# Fitting a minibinder to a Fis-like protein

How can a small protein cover exposed hydrocarbon while accommodating the polar groups around it? The target, a putative Fis-like DNA-binding protein from Chromatiaceae, poses this problem with helices that display leucine and valine alongside serine, tyrosine and glutamate.

Target sequence: MNDGQSSGVPDFQEHEHEHESDQQSSQHPPLRECVRIALRSYLCSMGDHDIQGLYRLVMDEVEQPMLEAVLEHTKGNQCAAAEVLGISRGTLRKKLKKSAGQP

Starting minibinder, 65 residues: SSYNFMSPKDFARFIALLLGVVLGNEEAEKAAEEMVEKIEDEEFKEEMKEVVEILKEEHKKLAQQ

The predicted pose of the binder on its target:
């Protein structure tokens, strides 16, 4: 009996389809939801201002802390860091050069 | 509503700081909160405050496993 629980929040069928209701829920990674909310709110707050290049801007900024954290975890070992990240060492070296403040 | 002083570049930085917040990085948390305080659009500011708080709470849950 998924009475008040499922009908109060989403549709009546919380159990069988759960995937649609659960996609918005905090039981999934809240970072994903927070990024969606933040982006929607930002775009709304900018109104009809022209925003270009947002994808690259966001991805470059996210990449930097990821590289820093993985390198710290591997104590500066780039070979190990590349393994954790799932990229080639050459690719990692290229990204680190870019993150050091130089395109 | 009002104008938004947060440039797309600053917003991208804010998004990146959210990763640090959920991972428990104190410098990222402090920087994210400082950026939120500078927001003048009240609706945007309130929503970004909530986003940061949600991620701070998520980190606490992860740290308690």
């Amino acid at each position: 009996m998924n009475d008040g629980q499922s009908s109060g929040v989403p549709d009546f069928q919380e159990h069988e389809h759960e995937h649609e209701s659960d996609q918005q829920s905090s039981q999934h990674p809240p970072l994903r939801e927070c990024v969606r909310i933040a982006l929607r709110s930002y775009l709304c707050s900018m109104g009809d201002h022209d925003i270009q290049g947002l994808y690259r801007l966001v991805m470059d900024e996210v990449e930097q802390p990821m590289l820093e954290a993985v390198l710290e975890h591997t104590k500066g070992n780039q070979c190990a860091a590349a393994e954790v990240l799932g990229i080639s060492r050459g690719t990692l070296r290229k990204k680190l050069k870019k993150s050091a403040g130089q395109p | 509503s009002s104008y938004n002083f947060m440039s797309p570049k600053d917003f991208a930085r804010f998004i990146a700081l959210l990763l640090g917040v959920v991972l428990g990085n104190e410098e990222a948390e402090k920087a994210a909160e400082e950026m939120v305080e500078k927001i003048e659009d009240e609706e945007f500011k309130e929503e970004m405050k909530e986003v940061v708080e949600i991620l701070k709470e998520e980190h606490k849950k992860l740290a308690q496993q």

The binder meets this surface through helices 1 and 3 and its N-terminal loop. Nothing here is measured in an assay: both structures and binding effects are model predictions. Each variant makes swaps in the parent, the best binder so far. Residues belong to the binder unless marked as the target's.

## The two contact helices

What follows from changing arginine 13 to glutamate, glutamate 47 to aspartate and leucine 55 to lysine?

Prediction: The variant is predicted to bind far worse, with no reliable placement. In the parent, Leu55 rests on target Leu31 and Cys34, and Glu47 hydrogen-bonds to target Ser41. Charging the first and shortening the second may disrupt both contacts.

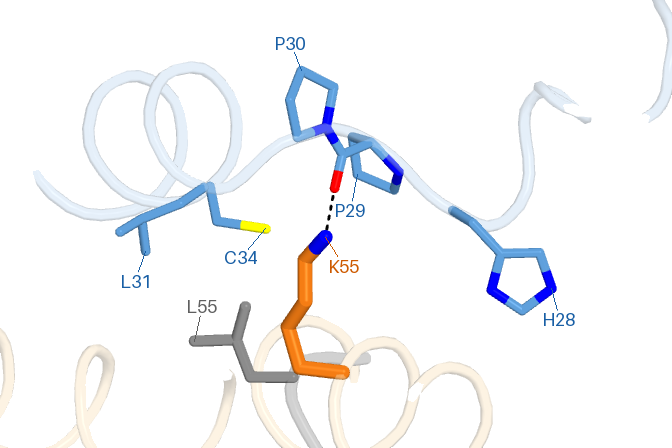
Leucine 55 to lysine, with the old side chain gray, the new one orange and target residues, including Leu31 and Cys34, blue. Only one of the repeated predictions is pictured each time, with dashes for its possible hydrogen bonds; the discussion ignores those that don't recur across predictions.

What about methionine 6 to isoleucine, phenylalanine 44 to methionine and leucine 55 to methionine?

Prediction: These swaps are predicted to be deleterious. Ile6 adds packing against target Tyr42 and Met55 reaches target Pro30, but residue 44 loses target Ser41. A flexible chain may replace a flat ring poorly.

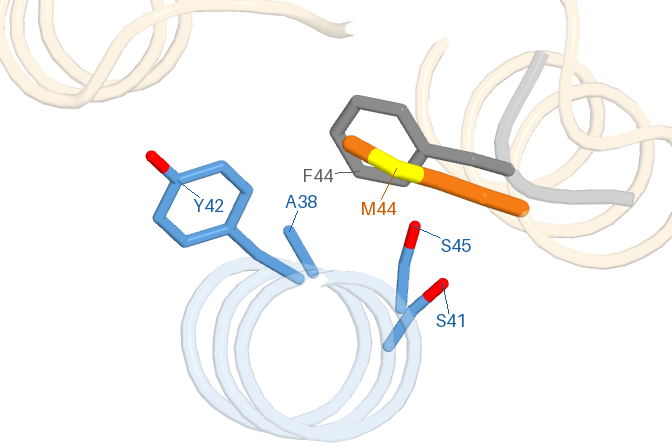
Phenylalanine 44 to methionine, beside target Ser41, Tyr42 and Ser45.

How do phenylalanine 11 to proline, phenylalanine 44 to alanine and isoleucine 54 to leucine fare?

Prediction: They are predicted to be very harmful, leaving no dependable complex. Both rings that contact target Tyr42 disappear, and proline may also distort helix 1.

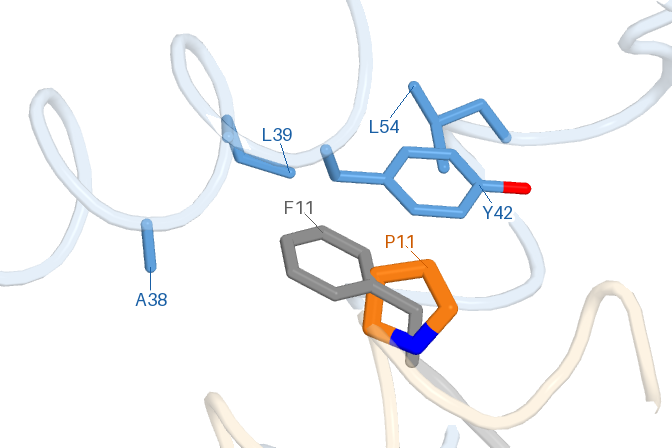
Phenylalanine 11 to proline, near target Ala38, Leu39 and Tyr42.

What happens with methionine 6 to serine, phenylalanine 11 to tyrosine and alanine 16 to tryptophan?

Prediction: Binding is predicted to be far worse, and the binder's position becomes uncertain. Tryptophan may crowd target Glu61 and Val62, where Ala16 sits, while Tyr11 may bury a hydroxyl without a partner.

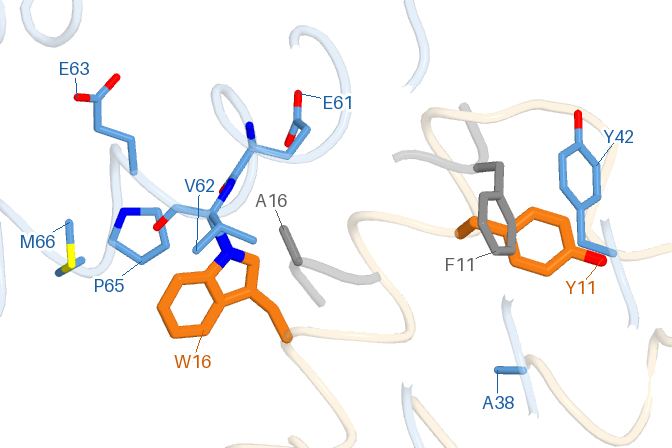
Alanine 16 to tryptophan and phenylalanine 11 to tyrosine, with target Tyr42, Glu61 and Val62.

## The rim and the helical faces

What comes of serine 2 to asparagine, phenylalanine 5 to tyrosine and valine 22 to phenylalanine?

Prediction: This variant is predicted to bind better and becomes the parent. In the loop, Tyr5 settles against target Met46 and His49, whereas Phe5 has no lasting contact. On helix 1, Phe22 leans on target Leu31, which valine only grazes. Both plausibly extend the interface, while residue 2 stays unengaged.

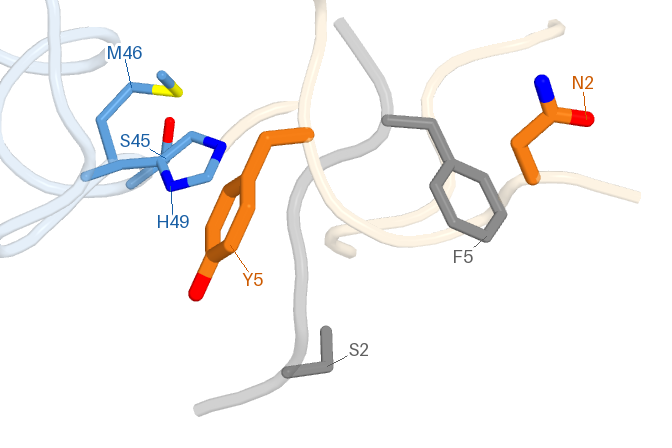
Phenylalanine 5 to tyrosine and serine 2 to asparagine, with target Met46 and His49.

How does the parent respond to leucine 18 to aspartate and glutamate 58 to alanine?

Prediction: The pair is predicted to be harmful. Ala58 gives up packing against target Pro30, and Asp18 brings a charge near target Leu31, where shedding water is probably costly.

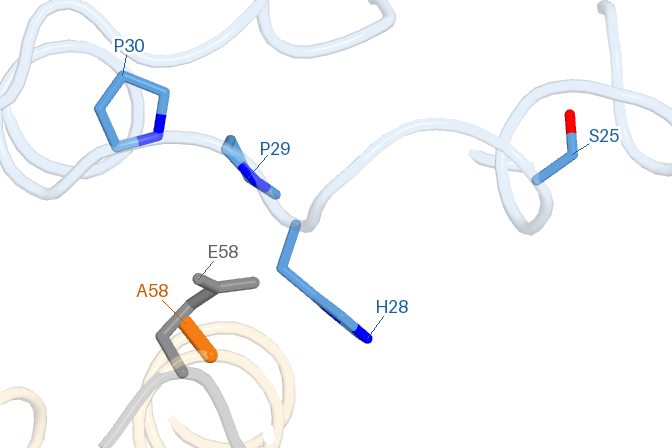
Glutamate 58 to alanine, near target Pro29 and Pro30.

What do arginine 13 to tyrosine and phenylalanine 44 to glutamine do?

Prediction: They are predicted to be strongly deleterious, and no convincing complex emerges. Arg13 hardly reaches the target, so losing Phe44 from target Ser41, Tyr42 and Ser45 seems the likelier cause.

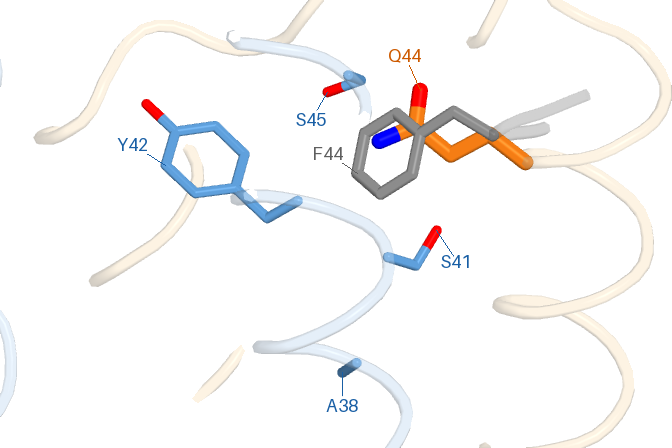
Phenylalanine 44 to glutamine, beside target Ser41, Tyr42 and Ser45.

What about alanine 16 to glycine with valine 51 to alanine?

Prediction: The pair is predicted to be beneficial and is carried forward. Gly16 now only skims target Glu61, Val62 and Pro65, while Ala51 keeps target Cys34 but loses Ile37. Met6 gains packing against target Tyr42. Smaller side chains may let the helices seat better, though the contacts alone do not explain the gain.

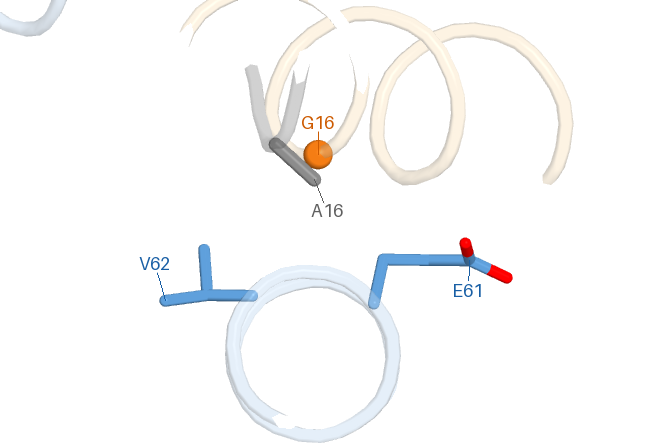
Alanine 16 to glycine, opposite target Glu61 and Val62.

How do serine 7 to methionine, lysine 9 to tyrosine and methionine 48 to glutamine fare?

Prediction: The variant is predicted to bind much worse. Gln48 still meets target Ala38, but an amide probably suits that methyl group poorly. Residue 9 loosens from target Leu57, Pro8 loses target Ile51, and Leu19 loses target Pro65.

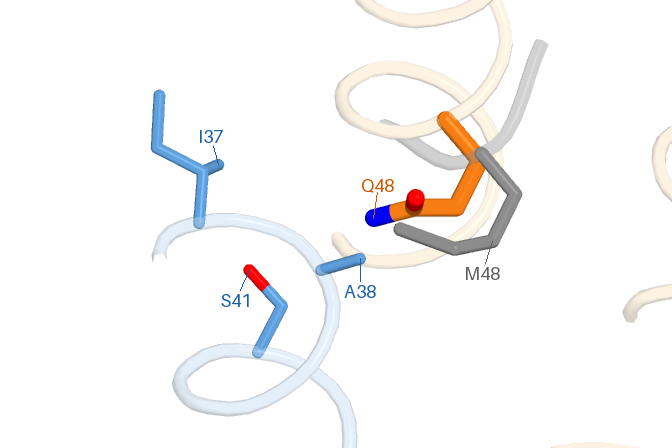
Methionine 48 to glutamine, near target Ile37, Ala38 and Ser41.

What follows from glutamate 43 to histidine and leucine 55 to glutamate?

Prediction: These swaps are predicted to be very harmful. Residue 55 keeps target Cys34 but loses target Pro30 and Leu31, and Phe22 and Ala51 lose their packing too. As with lysine earlier, charge appears ill suited to this nonpolar patch.

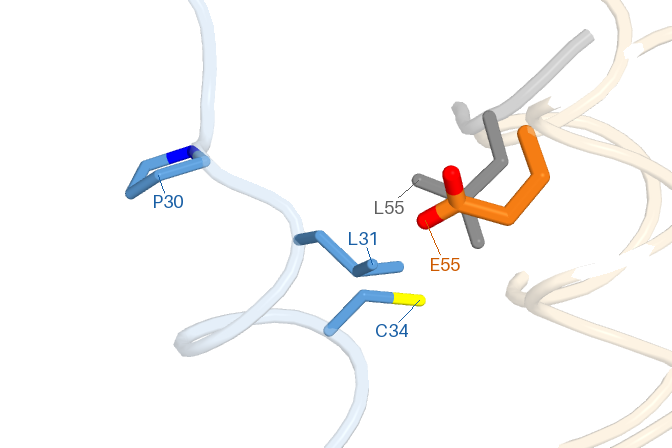
Leucine 55 to glutamate, with target Pro30, Leu31 and Cys34.

## Along helix 1 and across to helix 3

What happens with proline 8 to glycine and phenylalanine 22 to methionine?

Prediction: Binding is predicted to be far worse. Gly8 trades proline's contact with target Ile51 for a backbone hydrogen bond to target Tyr42, while Met22 retains target Leu31. Glycine may leave the start of helix 1 too flexible.

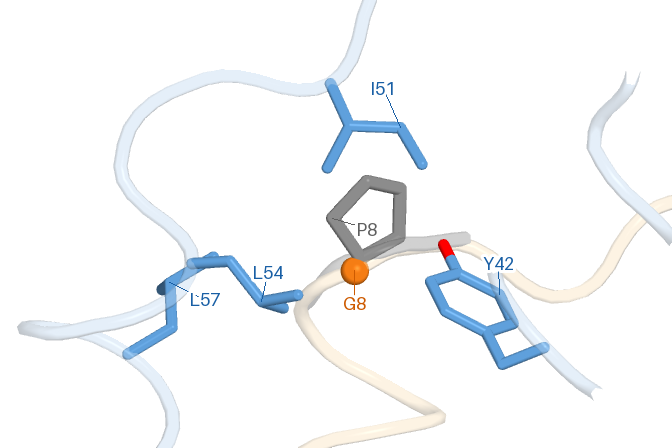
Proline 8 to glycine, near target Tyr42 and Ile51.

What comes of tyrosine 5 to leucine, proline 8 to serine and phenylalanine 44 to tyrosine?

Prediction: The set is predicted to be highly deleterious, with no trustworthy docking. The side chains covering target Met46, Ile51 and Tyr42 all change, so none can be singled out.

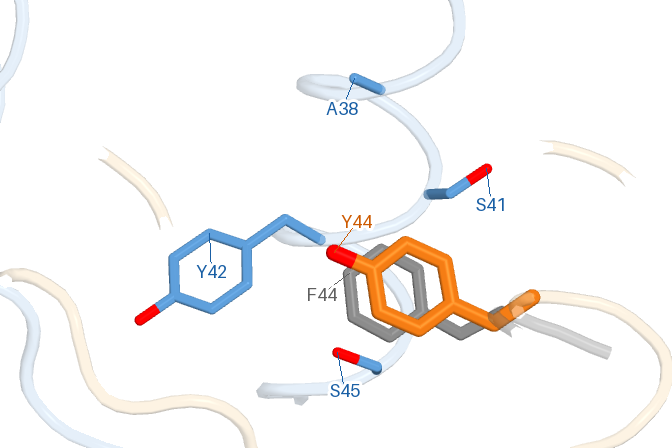
Phenylalanine 44 to tyrosine, beside target Ala38, Ser41 and Tyr42.

What do glycine 16 to isoleucine, leucine 18 to methionine and leucine 23 to serine do?

Prediction: This variant is predicted to bind far worse and cannot be placed reliably. All three parent residues touch the target only lightly. Isoleucine, like tryptophan, may be too bulky opposite target Glu61 and Val62.

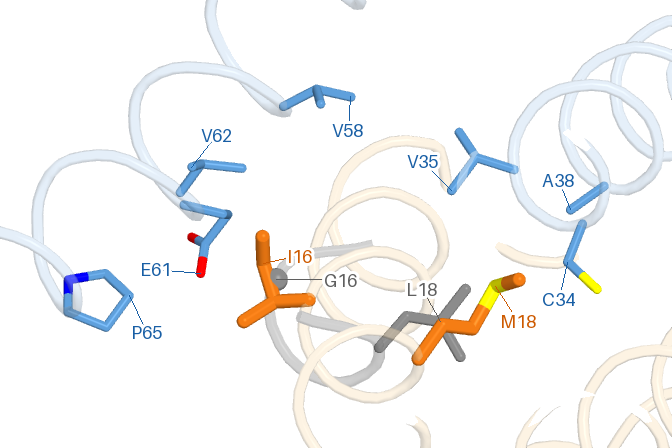
Leucine 18 to methionine and glycine 16 to isoleucine, with target Ala38, Glu61 and Val62.

What if proline 8 to glycine accompanies alanine 51 to serine?

Prediction: The combination is predicted to be very harmful. Ser51 holds on to target Cys34, while Gly8 again exchanges target Ile51 for a hydrogen bond to target Tyr42. The repetition suggests that proline's packing or rigidity matters.

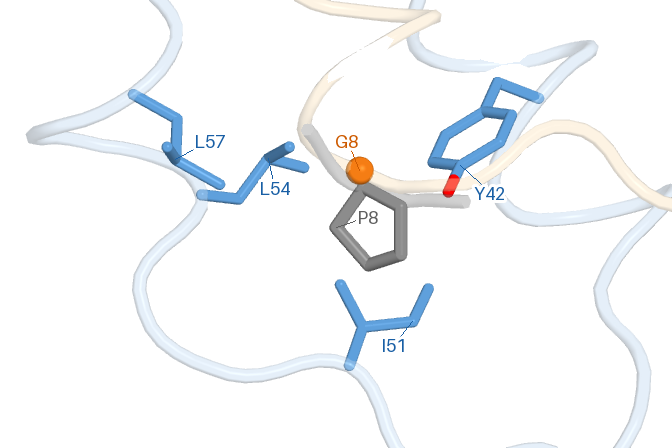
Proline 8 to glycine, with target Tyr42, Ile51 and Leu54.

How do lysine 9 to tyrosine and methionine 48 to phenylalanine fare?

Prediction: The variant is predicted to bind worse. The new rings keep target Leu57 and Ala38, respectively, and Phe11 and Ile15 even gain packing. The contacts leave this outcome unexplained.

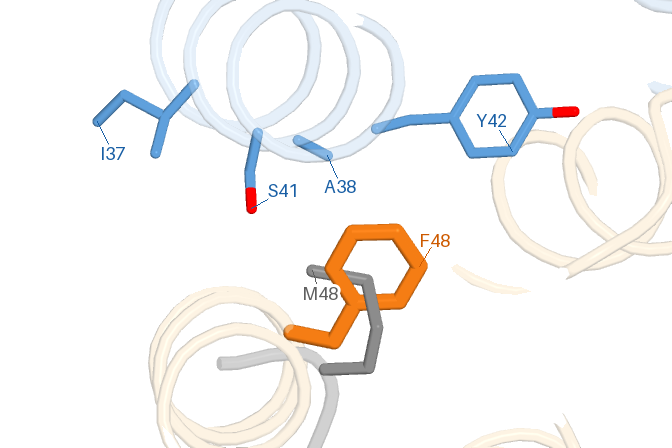
Methionine 48 to phenylalanine, near target Ile37 and Ala38.

## The helix ends and the loop before helix 3

What about leucine 19 to valine with aspartate 41 to lysine?

Prediction: These swaps are predicted to be helpful, and both enter the parent. Val19 keeps target Val62 and Pro65, and Lys41 keeps target Ser45. With partners unchanged, a snugger fit or more favorable charge is possible, but neither is established.

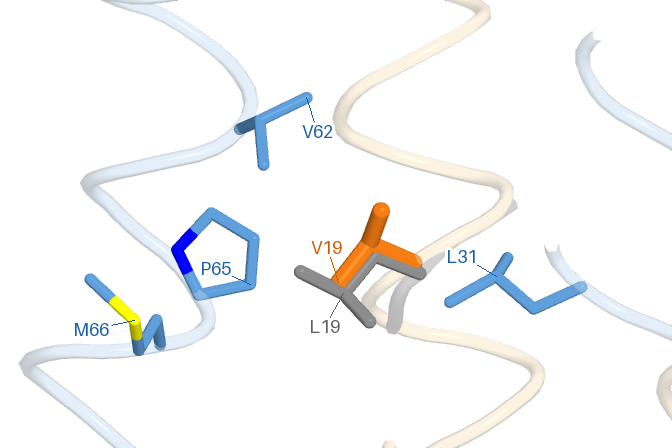
Leucine 19 to valine, opposite target Val62 and Pro65.

What follows from lysine 41 to methionine and glutamate 58 to arginine?

Prediction: The pair is predicted to be deleterious. Contacts with target Ser45 and Pro30 persist and offer no clear reason, though both swaps alter charge.

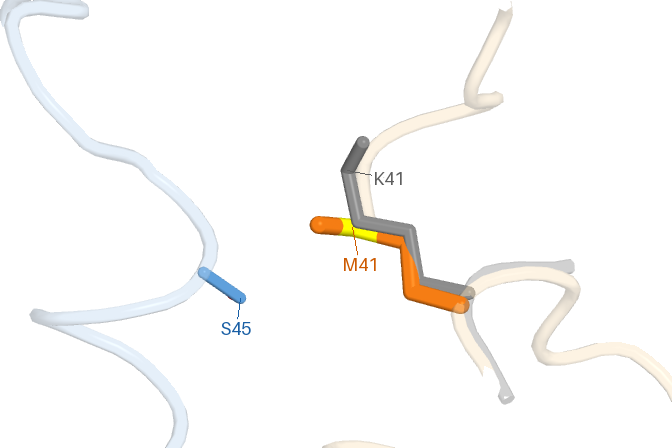
Lysine 41 to methionine, beside target Ser45.

What happens with valine 19 to leucine, phenylalanine 44 to tyrosine and glutamate 58 to isoleucine?

Prediction: Binding is predicted to be much worse. The binder shifts, Tyr44 disengages, Glu47 loses its hydrogen bond to target Ser41, and residue 58 moves from target Pro30 to Cys34. Earlier parents accommodate Leu19, which points toward the other swaps.

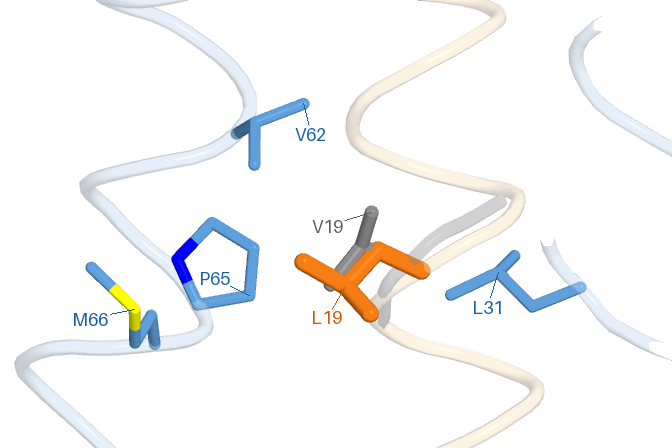
Valine 19 to leucine, near target Val62 and Pro65.

What do lysine 9 to leucine and leucine 23 to tryptophan do?

Prediction: They are predicted to be very harmful. Trp23 spreads from target Pro65 onto Met66 and Ala69, so lost packing is not the evident cause. The ring may fit awkwardly, or removing lysine's charge near target Glu61 may be costly.

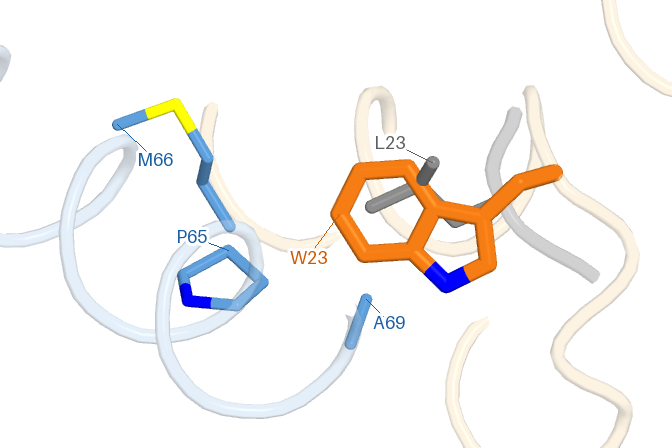
Leucine 23 to tryptophan, with target Pro65, Met66 and Ala69.

## What this target wants

The best design carries Asn2, Tyr5, Gly16, Val19, Phe22, Lys41 and Ala51. It is predicted to bind far better than the start, with a confidently modelled interface.

Final sequence: SNYNYMSPKDFARFIGLLVGVFLGNEEAEKAAEEMVEKIEKEEFKEEMKEAVEILKEEHKKLAQQ

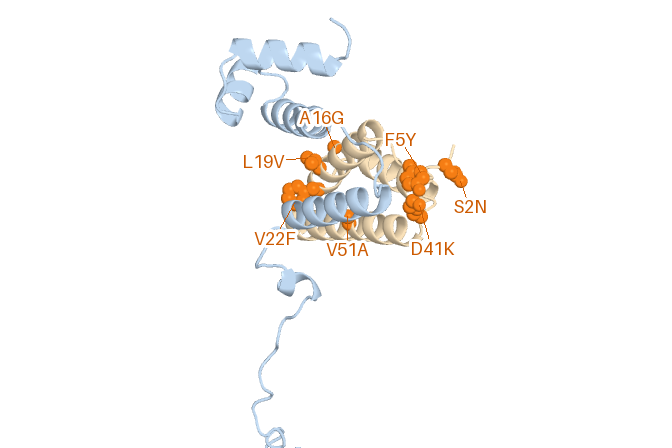
The final complex, with the target pale blue, the binder pale orange and side chains that differ from the start as orange spheres.

The predictions favor a mostly nonpolar face, although no swap is tested alone and individual roles remain inferences. At its center, Phe11 and Phe44 meet target Tyr42, Met48 covers target Ala38, and Ala12 and Ile15 lie against target Val58. Glu47 supplies a hydrogen bond to target Ser41.

Around this center, they favor rigid Pro8 on target Ile51, aromatic Tyr5 on target Met46 and His49, and hydrophobic Phe22 and Leu55 on target Leu31. Compact side chains appear to suit positions 16, 19 and 51.

They disfavor replacing Pro8, Phe11 or Phe44, adding bulk at 16, and placing charge at 18 or 55. Extra contacts alone do not ensure better predicted binding.